Q: The target is alpha-ribazole phosphatase from Prolixibacteraceae: MNIYAIRHTRVNVKAGICYGQTDVDVAGSFYEEQKKLAQEIKSVNFDQIWSSPLIRCRKLTESLFVQTDIKYDSRLKELNFGDWEMQSWDDIYAGREGKCWMNNYKIQATKNGESYPEMMKRVSAFINEIKKYNTKNIAVVTHAGVIRILKSVIEGVPIGDLFENFKPPYGSVTILEIKKHE

The starting binder is a nanobody: QVQLVESGGGLVQAGGSLRLSCAASRRTGSIWFMAWFRQAPGKEREFVAKILWNSGSTTYGDSVKGRFTISRDNAEYLVYLQMDSLKPEDTAVYYCAAELPSFDEGSDDDYRYWGQGTQVTVSS

Modelled complex:
């Protein structure tokens, strides 16, 4: 089974603003980015289409897969940053809690938000569900944090290494192979 | 956006020492960590050392642990690499890097900024 993990296009948010599950919209470049991505995947026949329900993913999914059954799944949402949503990273990092989290992000939740272990659990549950399907190619339109977790779980790479070394671009496709269990 | 300028490279005999410096010319964004990488001709870029900007916690690549020391000056936005007991295999272009937080999908396209590199040559 091949997962085509697709990161949404650029968003209409100022540089340096923290967002995760806040329903931020796409940027003005959306049409251009969508056309490039559609061309990249045009030769692939997808058996299933899964998407984050957040608008930046939903708009992309619906434009790429016209008149197709789309499975929206809240497990595919980005990290919930809680109280930090829509604040500047500069302001967050200036505070003691922000500094502490930056050094401990692999285990520590944000205030009124999620931890990466909690996010890992919901993304792993998604992986365990889709493994049961007899399908060849699955599209998953989602977020950078989810793609890193998908790659971590599927390929056995520590998540910290992916945050440092794997930066999926906006509108990119990451192909991940799930080997069928024996 | 961050600009990085390395200095302190040069030619040194095996067993010698060099100190590299990296200056960040703009610091309007938060820095998560700063790091040194190196690339020898025909080889892939190799991690050398990392320092978390706020705590000062350090991490080293296996090939340099015990010989190299990373440090920083927060007030001056400087990072140093003290290289002791240099070997010919340490010959490379050394790059400074700065990593910004990118956990939230990053509203900035560039999460990591690179310097131009400084050449270190270790002769036997």

Where does it sit?

A: None of these binders has been made or tested; their structures and binding effects are predictions. Numbering runs sequentially along each chain, without an antibody scheme. CDR3 reaches a polar patch around target R7, H8 and Y19 and an aromatic surface including F81, W89, W101 and F163. CDR1 and CDR2 meet helical target residues such as D90, K99 and E164.

Q: What does E105L do in CDR3?

A: The glutamate forms a salt bridge with target R7 and hydrogen bonds with H8 and H143, though it lies near acidic E78. The modelled interaction gets weaker, and no reliable pose emerges. Losing those polar partners probably outweighs any relief from repulsion.

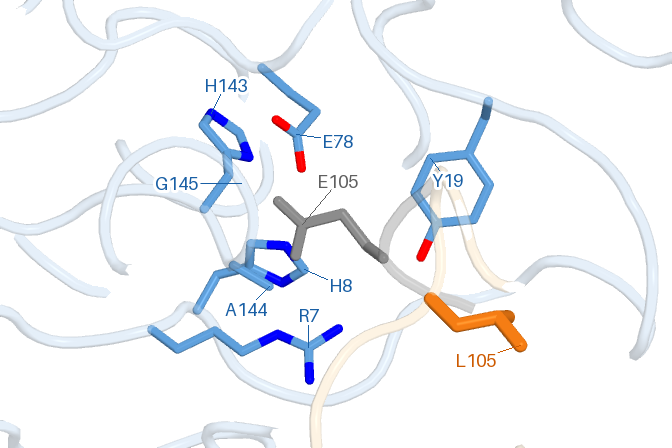
E105L near target R7, H8 and E78, with the old side chain gray, the new one orange and target residues blue. Each close-up shows one of several predicted models, with close polar atoms joined by dashes; the text goes by what most predictions agree on, which may be fewer bonds.

Q: And S102D, in the same loop?

A: The serine hydrogen-bonds to target K167. Aspartate comes out behind in the prediction. A nearby lysine might seem to welcome an acid, but the placement is too uncertain to explain the loss.

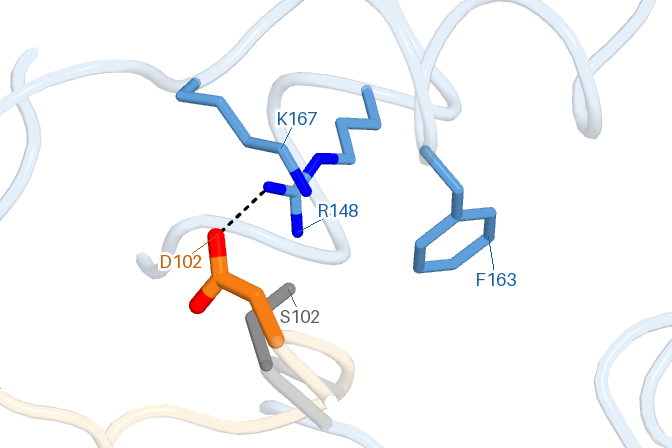
S102D beside target R148, F163 and K167.

Q: What about T28N in CDR1?

A: The threonine only grazes target D90. Predicted binding is about unchanged, so the starting design remains the incumbent, the best so far. Asparagine finds no lasting partner, although binder W32 gains contact with target F163.

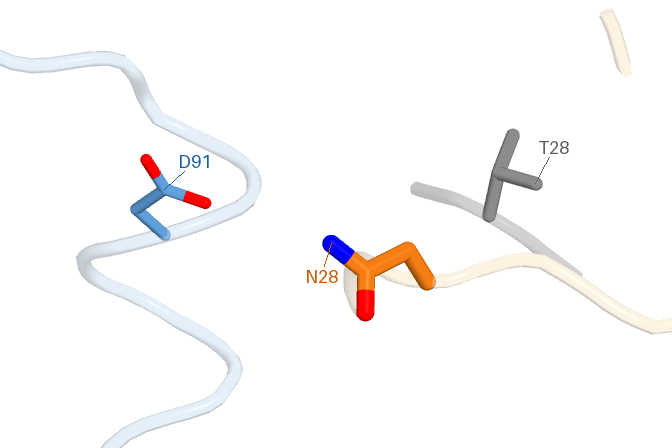
T28N with target D91.

Q: How does F103R fare?

A: This CDR3 ring nestles against target W101, M102, Y105 and F163, while its backbone hydrogen-bonds to Y116. Arginine is strongly disfavored by the calculation and leaves the pose unresolved. A charge probably suits this hydrophobic pocket poorly.

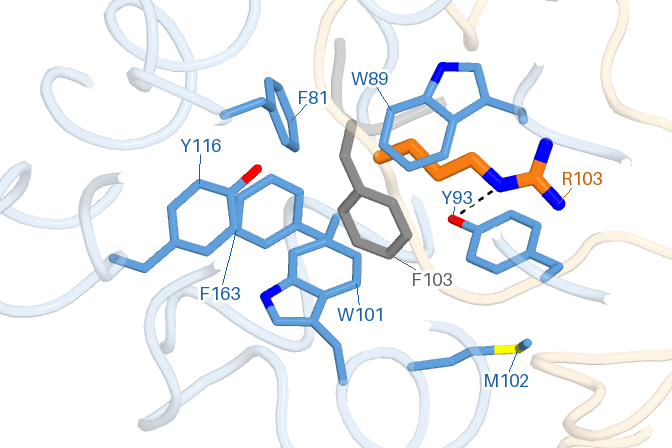
F103R among target W101, M102 and F163.

Q: What happens with G29F?

A: This CDR1 glycine has no consistent target contact. The mutation is predicted to impair binding. With no dependable pose, the contacts offer no explanation.

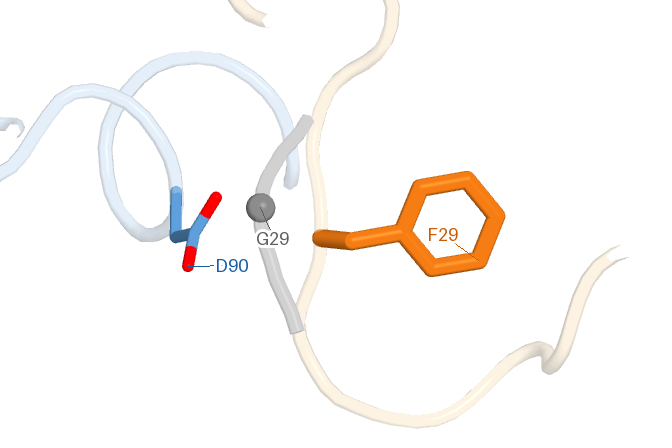
G29F near target D90.

Q: And D104H in CDR3?

A: The aspartate lies against target F81 and W89, hydrogen-bonding to the latter. Histidine comes out ahead in the prediction and joins the incumbent. It keeps those contacts, adds packing with target Y93 and W101, and hydrogen-bonds to Y93. Binder P101 also gains contact with that tyrosine, while binder I31 loses its backbone bond to it. A polar ring plausibly suits these aromatic surroundings better than a carboxylate.

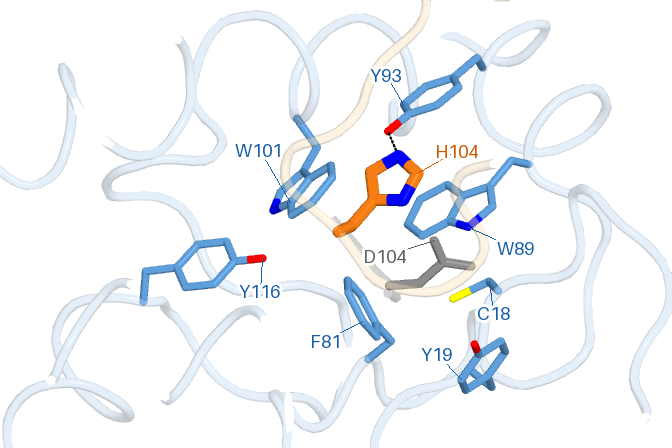
D104H among target F81, W89, Y93 and W101.

Q: What does E105L do with H104 in place?

A: The glutamate still pairs with target R7 and rests against Y19 and E78. The modelled interaction gets much weaker. Leucine merely brushes target R7, W89 and R148, and binder F103 loses its backbone bond to target Y116. The missing salt bridge is a likely cause.

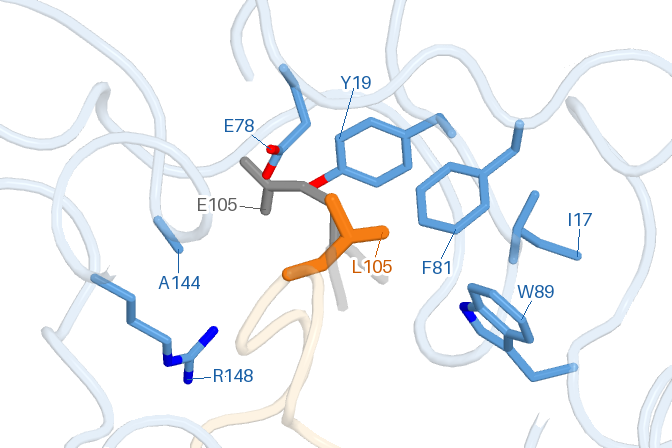
E105L near target Y19, W89 and R148.

Q: What about S30G+N54I+S55R+S102G, spanning all three loops?

A: Binder S30 hydrogen-bonds to target D90, N54 touches target K99, S55 skims target N103, and S102 bonds to target K167 and, through its backbone, R148. The set falls far behind in the prediction and cannot be placed reliably. Lost hydroxyls and more flexible loops may contribute, but no mutation can be singled out.

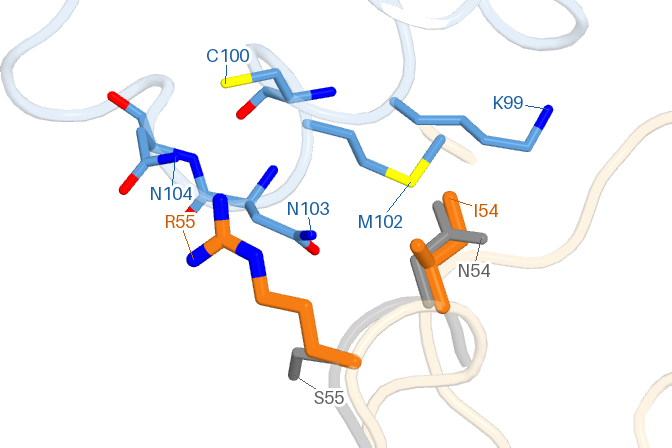
N54I and S55R near target K99, M102 and N103.

Q: How does E105D compare with the incumbent?

A: Besides pairing with target R7, the glutamate makes a backbone bond to W89. Aspartate is predicted to impair binding greatly. It retains target R7 and Y19, but the backbone bond disappears, and binder H104 loses its bond to target Y93 and its packing with W101. In this background, the shorter acid may pull the loop out of position.

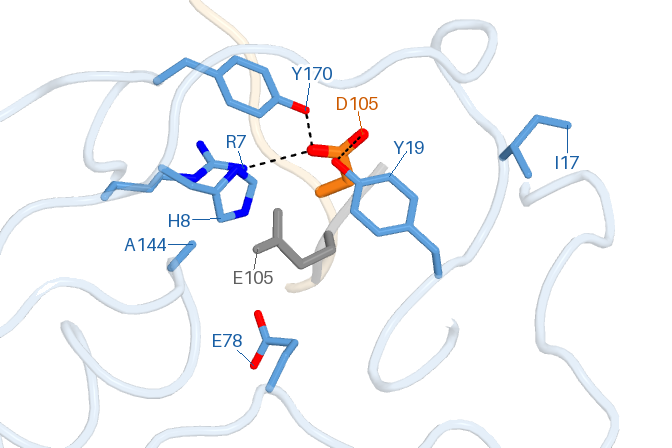
E105D near target R7, Y19 and E78.

Q: And Y111S?

A: This CDR3 tyrosine leans on target K167. Serine is disfavored by the calculation, despite keeping that contact and adding a hydrogen bond. Binder H104 loses contact with target W101. The ring's broad surface may be worth more than the new bond.

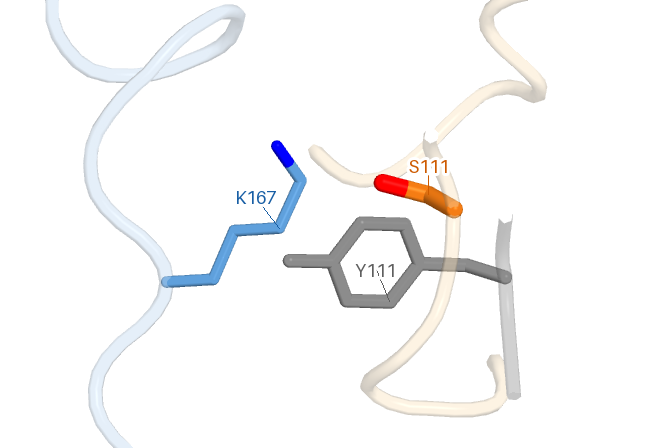
Y111S beside target K167.

Q: What comes of G29H?

A: In the incumbent, the glycine just grazes target Y93. The modelled interaction gets stronger, so H29 is carried forward with H104. Histidine settles against target D90, Y93 and A94, and its backbone bonds to D90. Binder T28 and the S30 backbone gain bonds to that aspartate too. Since phenylalanine lost ground in the starting background, polarity or fit probably matters more than bulk alone.

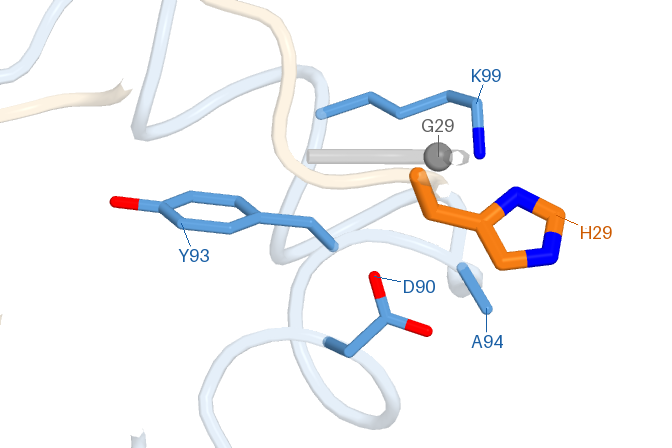
G29H beside target D90, Y93 and A94.

Q: How does the trial of N54D+P101R+S102Q+Y111F go?

A: Binder N54 contacts target K99, P101 contacts target Y93, and S102 and Y111 both meet target K167. The combination is heavily disfavored by the calculation, with no trustworthy pose. Replacing proline could disturb CDR3's shape, but the individual effects cannot be separated.

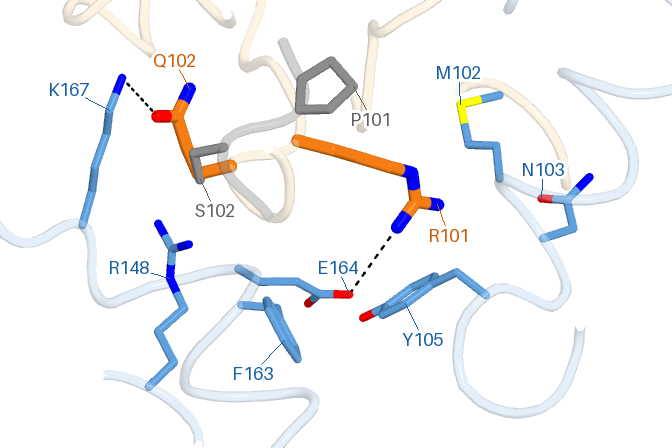
S102Q and P101R near target M102, R148 and K167.

Q: What about F103V?

A: The ring sits against target W101, Y105 and F163. Valine comes out far behind in the prediction, and its placement is uncertain. Taken with arginine, this suggests the pocket needs size, perhaps aromaticity, as well as hydrophobicity.

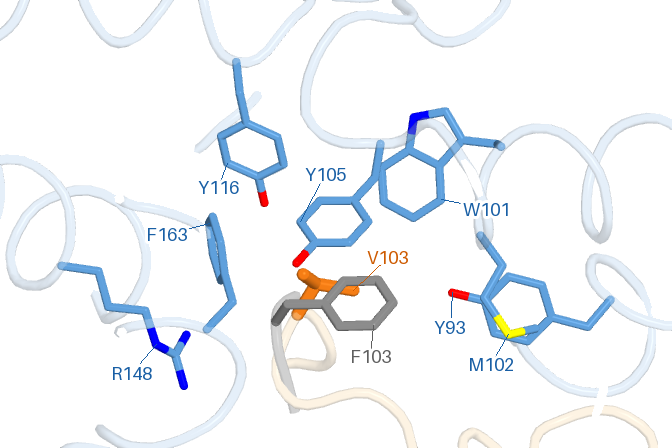
F103V among target W101, Y105 and F163.

Q: And W32Q+H104R+G106N+Y111A?

A: Binder W32 in CDR1 covers target M102, Y105 and E164. In CDR3, H104 occupies the aromatic patch, G106 bonds backbone to backbone with target G16, and Y111 meets target K167. The modelled interaction gets far weaker, and no clear pose remains. Removing three rings probably costs packing, though the blame cannot be divided.

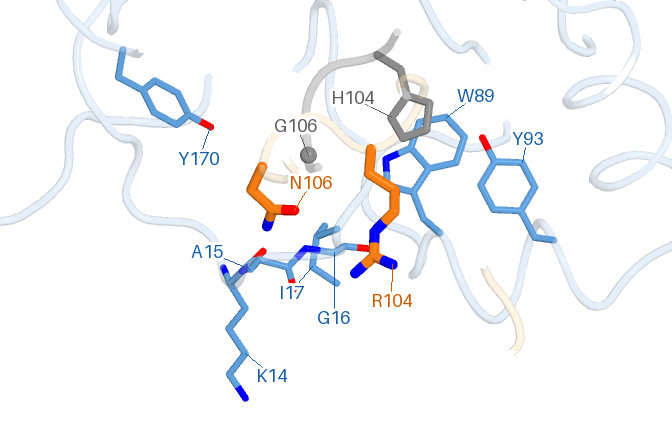
G106N and H104R near target G16, W89 and Y93.

Q: What does S30D do?

A: This CDR1 serine hydrogen-bonds to target D90 through both side chain and backbone. Aspartate is predicted to impair binding severely. No convincing pose results, but repulsion between neighboring acids is a likely reason.

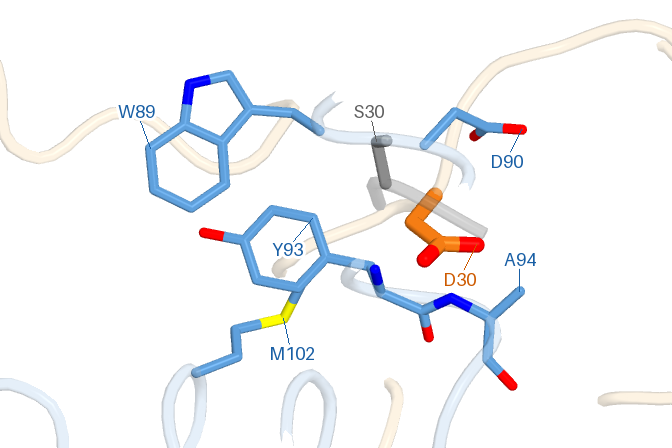
S30D near target W89, D90 and Y93.

Q: What about N54W+S55Q+E105D+D108Y?

A: In CDR2, N54 touches target K99 and S55 skims target N103. In CDR3, E105 pairs with target R7 and hydrogen-bonds to H8, Y19 and W89, while binder D108 brushes target A15 and G16. The set is favored by the calculation and becomes the incumbent. W54 spans target K99 and M102, Q55 rests on target N103, and Y108 lies against target G16. D105 keeps the salt bridge but loses the hydrogen bonds. Since E105D alone did much worse earlier, the added packing may compensate, though H29 is also present now and no mutation earns separate credit.

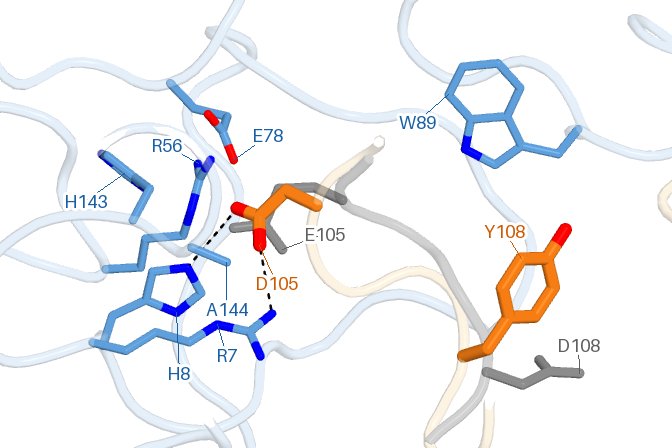
E105D and D108Y with target R7, H8, E78 and W89.

Q: Which design is best overall?

A: The one carrying G29H+N54W+S55Q+H104 in place of D104, together with E105D+D108Y, comes out far ahead of the start in the prediction, with a confidently modelled interface: QVQLVESGGGLVQAGGSLRLSCAASRRTHSIWFMAWFRQAPGKEREFVAKILWWQGSTTYGDSVKGRFTISRDNAEYLVYLQMDSLKPEDTAVYYCAAELPSFHDGSYDDYRYWGQGTQVTVSS

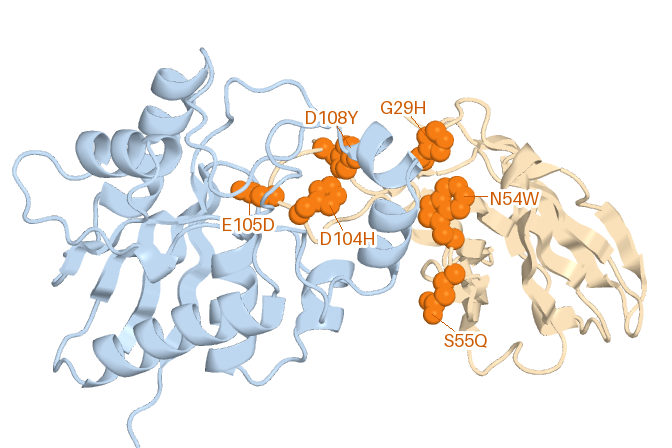
The final complex, with the target pale blue, the binder pale orange and the mutated side chains as orange spheres.

Q: What does this target want from a binder?

A: The predictions favor a CDR3 with a large hydrophobic ring at 103, a hydrogen-bonding ring at 104 beside target W89 and Y93, and an acid at 105 facing target R7. Glutamate wins the direct comparison there; aspartate succeeds only in combination. They also favor keeping binder S102 and Y111 against target K167.

In CDR1, they favor histidine at 29 and serine at 30, which hydrogen-bond to target D90. Larger side chains at binder 54, 55 and 108 are supported only as part of a group. They disfavor acids at binder 30 or 102, phenylalanine at 29, a charged or small residue at 103, leucine at 105, and trading the ring at 111 for serine.